Substitutions in a minibinder against a LuxR family transcriptional regulator

The starting design was a 66-residue minibinder that sat on a LuxR family transcriptional regulator by pairing its first strand with a strand of the target. Its first helix lay against a neighbouring target loop, while acidic side chains further along its chain reached arginines on the target.

Target sequence: MNSHLLFPQIGKVIASTGSRHFPRHLHDLIQTHLTIDATHIRQLRIDPACASQPDATLISETVFSAGDTGDGFDDPARLHLARRKDGFRYEITVLRADTRVGFSATDRSRLEDISPLLLPMLEKHINALQPAAPLPADPDSLEQRFLERLRQTGIRLSEREMQVCEGLLAGRTAPQQAEHLRLKVNTVESYLRRAAIKLGISGRHSLMRWMYAEI

Starting binder sequence: SRYESLIRWFASDGSDGDVTLYFNTKKGEVQIERDPDDGRFYVFLNEELVFENADVDEVIEFVEAL

Folding the sequences together gives this model.
Amino acid sequence: MNSHLLFPQIGKVIASTGSRHFPRHLHDLIQTHLTIDATHIRQLRIDPACASQPDATLISETVFSAGDTGDGFDDPARLHLARRKDGFRYEITVLRADTRVGFSATDRSRLEDISPLLLPMLEKHINALQPAAPLPADPDSLEQRFLERLRQTGIRLSEREMQVCEGLLAGRTAPQQAEHLRLKVNTVESYLRRAAIKLGISGRHSLMRWMYAEI
Amino acid sequence: SRYESLIRWFASDGSDGDVTLYFNTKKGEVQIERDPDDGRFYVFLNEELVFENADVDEVIEFVEAL
Repeated sequence: MNSHLLFPQIGKVIASTGSRHFPRHLHDLIQTHLTIDATHIRQLRIDPACASQPDATLISETVFSAGDTGDGFDDPARLHLARRKDGFRYEITVLRADTRVGFSATDRSRLEDISPLLLPMLEKHINALQPAAPLPADPDSLEQRFLERLRQTGIRLSEREMQVCEGLLAGRTAPQQAEHLRLKVNTVESYLRRAAIKLGISGRHSLMRWMYAEI
Repeated sequence: SRYESLIRWFASDGSDGDVTLYFNTKKGEVQIERDPDDGRFYVFLNEELVFENADVDEVIEFVEAL
């Protein structure tokens, strides 16, 4: 293990917890230990009625690669780590382009040796993506109710999806949101549509109904 | 082609969840998101939506031309 590269990279992973930079830093941390071309992270909900995992519901999935892989991803080699906790399964899969020598038993052992560090880091990252408990604020605010409702339902929105829902609650149109967020209108419309599908809403009124619907 | 096999590998995942691929290019960080409800790919360059299409071949062509 290359320990003087390891500790700075651990610090970068910890500092990126809950941010879009976490997958890159996790990938770079693993790279200090074995050669990989991509890192694949997943969270699944385990259905209590099906213990075998084929019916586990994917909640989120992210893949990071440093770049140019050429034709190497037709059938990449894989190593897989998983952890079950509190009704969830957290997975890390590392990938090596098929133009390289595949993973050896030594490579598997190296990955397994650091897995007690990697899997809790992933868990903390995914937990930090959920809305934090509100700071002391007006308990009747629409934004407070929205965050509470997301927590109650377990629905996960991306940072951009959250921002456009907040704009919708503020009564802003897509062009107004584009100006506010410094995004293009079609970008705001794309995030609004994606959030609407995840929540089962069609606009501000249906979002309000969803926020106050009986649990 | 620099990114084609990675993008095709990513697109072959039939998961129902939100699926995101990140990688670097000369022009910046590319993020590709697949929406499982409509089957469309959304391509962001440095966090700005620059392309969308349901056909992965169109997405690959766009990214390779960056």

The strand pairing joined the backbone of binder T20 and Y22 to that of target E61, V63 and S65. Beside it, binder W9 rested among target V63, F73, P76 and L95. All structures and effects here were computed rather than measured, with each effect taken from a comparison of predicted interfaces. Every variant was made from the best design so far, called the template, and judged against it.

R2W, in the binder's opening loop, was predicted to weaken binding. The arginine had lain against target D68, with its backbone hydrogen bonded to target T69 and G70. With tryptophan, the binder could not be placed reliably on the target, perhaps because a rigid ring suited this polar loop less than a flexible, positive chain.

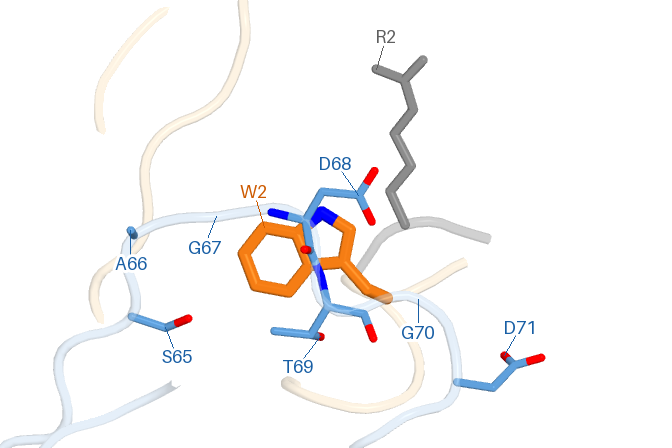
R2W overlaid on the template's pose near target D68, T69 and G70, with the old side chain in gray, the new one in orange and target residues in blue. Dashes in these pictures mark polar contacts in a single prediction; some don't hold up in repeat predictions, and the text doesn't count them.

For L49M, in the binder's fourth strand, the predicted change in binding was negligible. The leucine only grazed target N186 and S190, and methionine made no lasting contact, so there seemed to be little to lose or gain. The template kept its leucine.

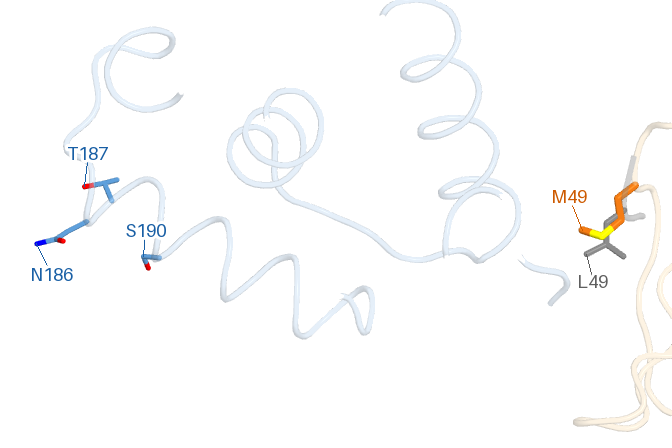
L49M beside target N186, T187 and S190.

With F23W in the binder's first strand, the complex was expected to be less stable. The phenylalanine had rested on target S65 at the end of the paired strands. The variant had no dependable docked structure, which may mean that the larger ring lacked room there.

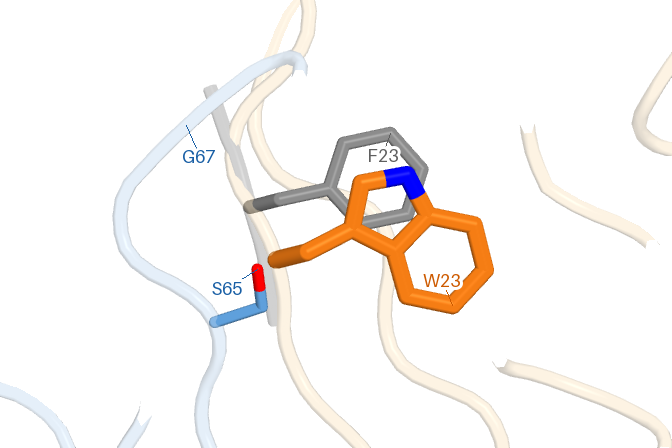
F23W with target S65 and G67.

E47Q, in a binder loop, had little effect on predicted binding and was not kept. The glutamate had formed a salt bridge with target R20, and glutamine stayed against that arginine without the charge. This particular bridge therefore appeared to contribute little.

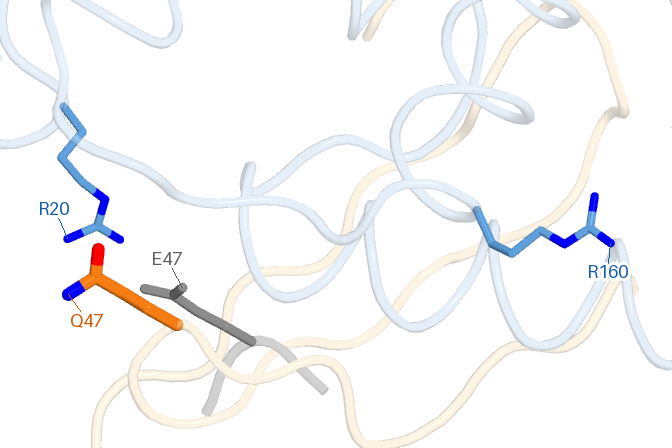
E47Q with target R20 and R160.

For R2Y, the computed change in binding was a decrease. The arginine's contacts with target D68 through G70 gave way to an uncertain placement of the binder. Tyrosine, like tryptophan, removed a positive charge beside an acidic residue and added a ring, and either change could have been responsible.

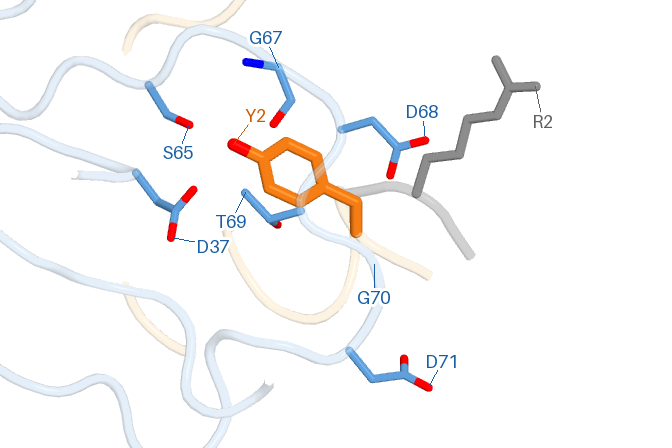
R2Y overlaid on the template's pose, near target G67, D68, T69 and G70.

Once the binder acquired S5D in its first helix, the modelled complex was less stable. The serine had hydrogen bonded to the backbone of target G70, G72 and F73 and touched target D71. No trustworthy pose emerged with aspartate, which normally cannot donate a side-chain hydrogen bond and would probably have brought its negative charge close to D71.

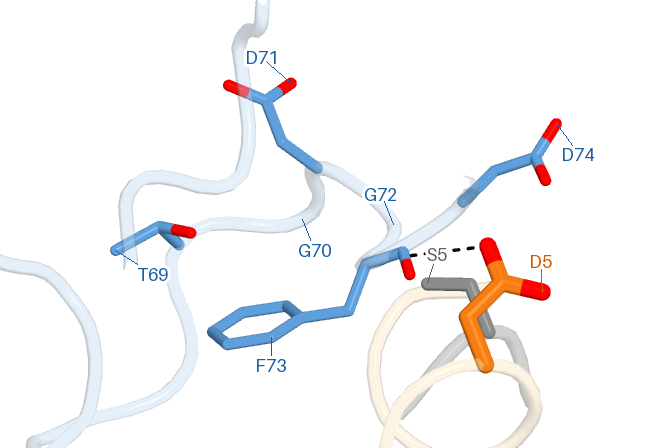
S5D against the target loop from T69 to D74.

G17Y, in the loop before the binder's first strand, weakened predicted binding. The glycine had only brushed target L58, and the variant's placement was uncertain, so the contacts did not explain the loss. Glycine allows backbone angles that other residues resist, and the loop may have needed them.

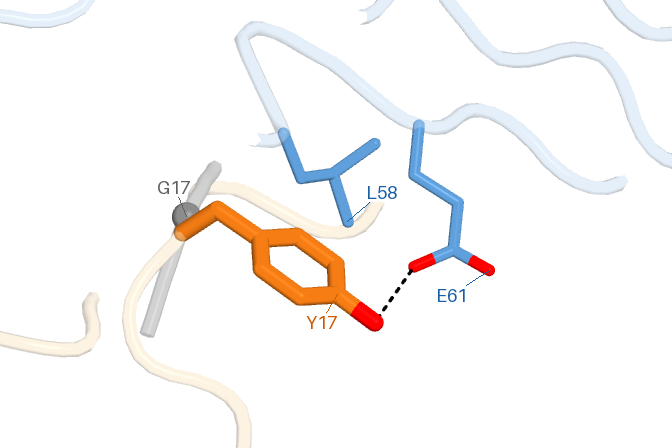
G17Y near target L58 and E61.

For S5I and L6V together, in the binder's first helix, the prediction was a decrease in binding. Isoleucine removed the hydroxyl that had faced the target loop's backbone, and valine shortened a side chain that had reached target S65 and F73. Both are also beta-branched, a shape that helices tend to disfavor. The binder no longer docked convincingly, but neither substitution could be blamed alone.

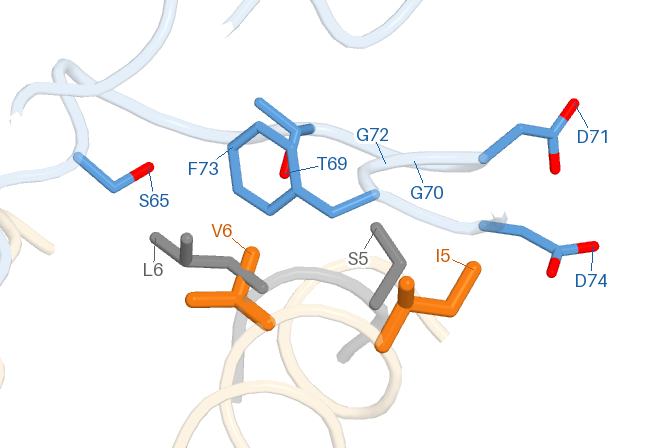
S5I and L6V with target S65 and the loop from T69 to D74.

With N24D in the binder's first strand and F44Y in its third, the complex was predicted to be far more stable. The asparagine had skimmed target S65, A66 and G67, whereas aspartate formed a salt bridge with target R24. The phenylalanine had scarcely reached target T187, whereas tyrosine settled against it and hydrogen bonded to target S190 and R194. Each substitution offered a polar partner with little change in shape, though their shares of the gain were not separated. Both entered the template.

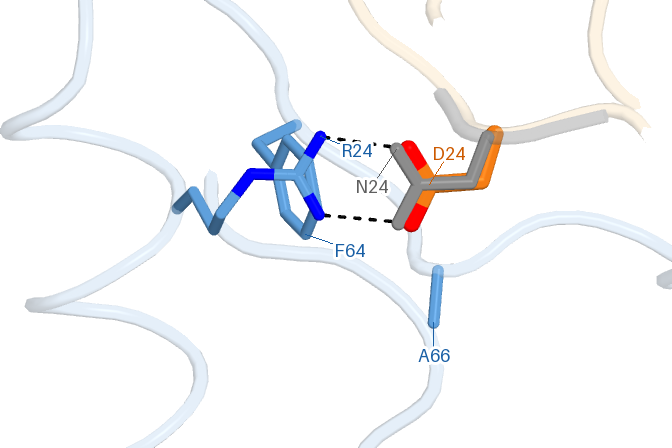
N24D with target R24, F64 and A66.

D13L, in the binder's first helix, greatly improved predicted binding and was carried forward. The aspartate had sat close to target E61, putting two negative charges together, while leucine packed against target H40. The gain plausibly came from relieving that repulsion and supplying a nonpolar surface for the histidine to lean on.

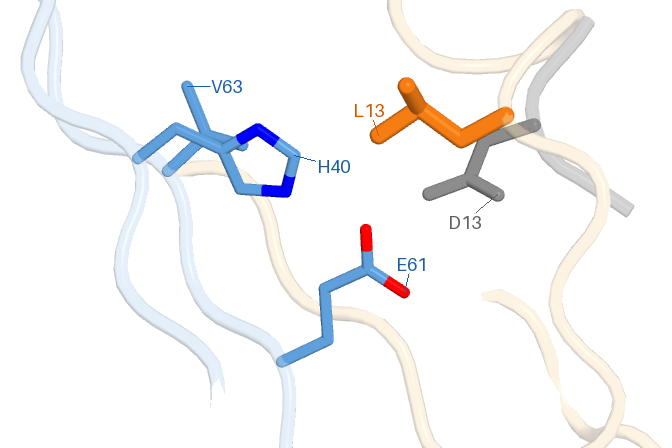
D13L with target H40, E61 and V63.

For R2K, the computed change in binding was essentially none, and arginine stayed in the template. Lysine preserved both the contact with target D68 and the backbone hydrogen bonds to target T69 and G70. Set beside the two aromatic variants, this suggested that a flexible, positive side chain suited the position, whichever of the two it was.

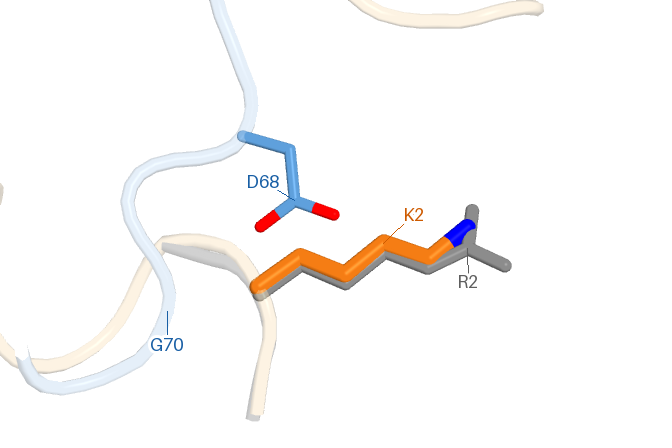
R2K beside target D68 and G70.

Given D16A and Y44H together, the binder was expected to form a complex about as stable as before. The loop aspartate had made only glancing contact with target L58 and R156, and alanine made none that persisted. Histidine still touched target T187 but lacked the tyrosine's packing with target Y191 and hydrogen bond to target R194. Those contacts may have been dispensable, unless D16A offset their loss. Neither substitution was kept.

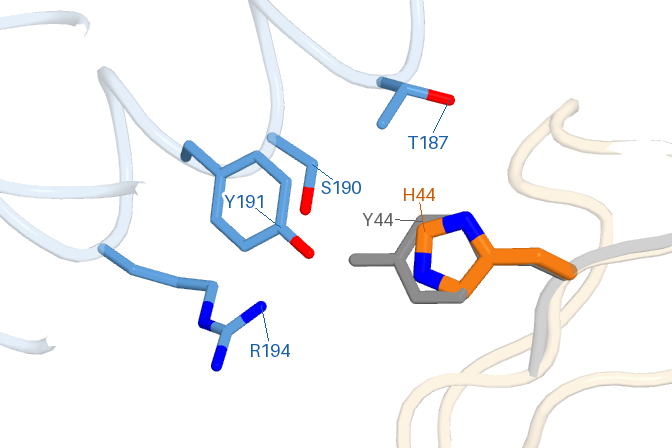
Y44H with target T187, S190, Y191 and R194.

S15P with Y22Q had no clear effect on modelled binding, and the template was unchanged. In the loop after the binder's first helix, proline gave up the serine's hydrogen bond to target E61. In the first strand, glutamine traded the tyrosine's contacts with target T62 and F64 for a hydrogen bond to the backbone of target R20. The backbone pairing with target V63 and S65 survived, which may explain why the pair was tolerated.

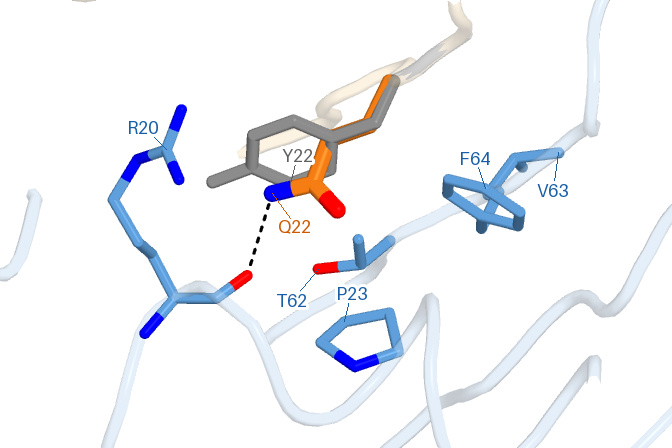
Y22Q with target R20, T62, V63 and F64.

For D37S, in a binder loop, the prediction showed no real change in binding, and it was not adopted. Serine remained against target K198 but lost the aspartate's salt bridge to it, while binder Y44 picked up a hydrogen bond to target S190. Either the bridge was worth little or the new bond made up for it.

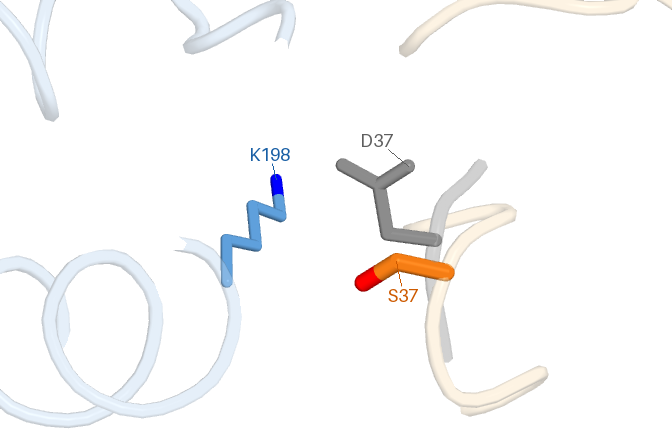
Binder D37S beside target K198.

When the binder took on L49Y, the computed complex became more stable, and this variant became the template. In the preceding template, the backbone of binder L49 already hydrogen bonded to target N186 and T187. Tyrosine kept those bonds and added packing against N186, T187 and S190, so its broad ring probably covered this target helix better than leucine or, on an earlier template, methionine. Elsewhere, binder Y44 gained a hydrogen bond to target S190, and binder D18 lost its backbone bond to target E61.

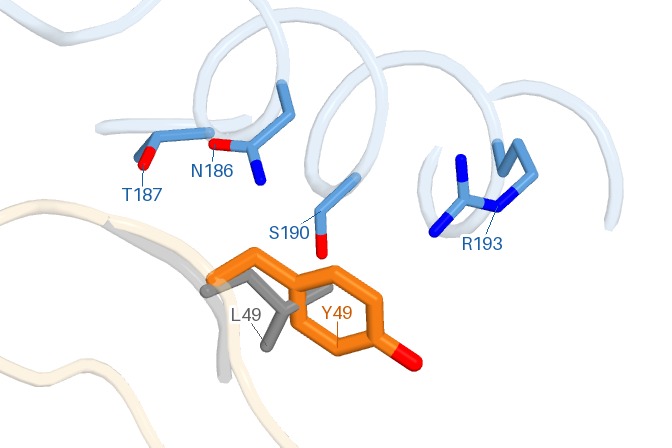
L49Y with target N186, T187, S190 and R193.

L6E, in the binder's first helix, was predicted to weaken binding severely. The leucine had nestled against target S65 and F73, and with glutamate no reliable bound arrangement was found. A likely reason was the cost of burying a negative charge against phenylalanine, beside a target loop that was already acidic.

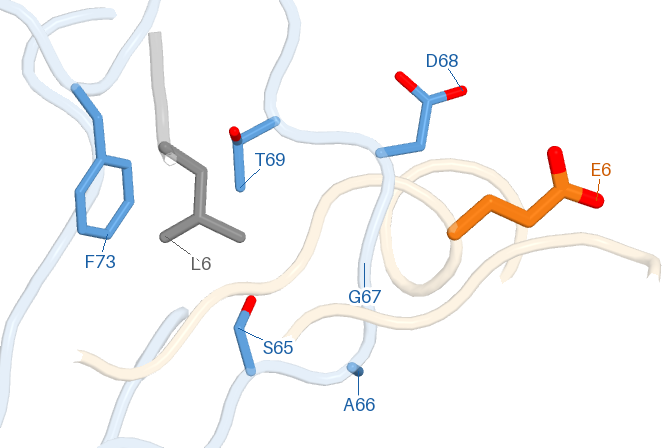
L6E overlaid on the template's pose, near target S65, D68 and F73.

The best design overall carried D13L, N24D, F44Y and L49Y. It was predicted to bind far better than the starting design, and its interface was modelled with confidence.

Best binder sequence: SRYESLIRWFASLGSDGDVTLYFDTKKGEVQIERDPDDGRFYVYLNEEYVFENADVDEVIEFVEAL

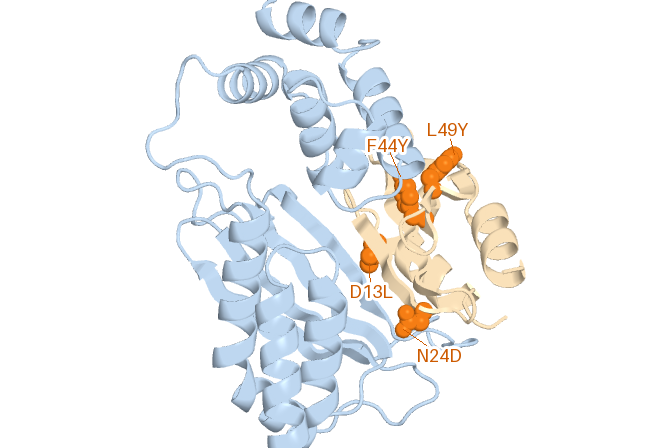
The whole final complex, with the target in pale blue, the binder in pale orange and the side chains of D13L, N24D, F44Y and L49Y as orange spheres.

Against this target, the predictions favored a binder whose first strand paired with target E61 through S65 and whose first helix fitted closely against the loop around target F73. At that end of the binder they favored arginine or lysine at position 2, a small hydrogen-bonding serine at 5, leucine at 6 and a nonpolar leucine at 13, facing target H40. Binder W9 also packed there, though it was never varied. On the binder's sheet, they favored aspartate at 24 opposite target R24 together with tyrosine at 44, and tyrosine at 49 against the target helix bearing N186 to S190. The salt bridges from binder D37 and E47 each appeared dispensable.

The predictions argued against acidic side chains at binder positions 5, 6 and 13, where the nearby target surface was acidic or nonpolar. They also disfavored aromatic rings at 2, the beta-branched pair at 5 and 6, tyrosine in place of the loop glycine at 17, and enlarging the phenylalanine at 23 to tryptophan.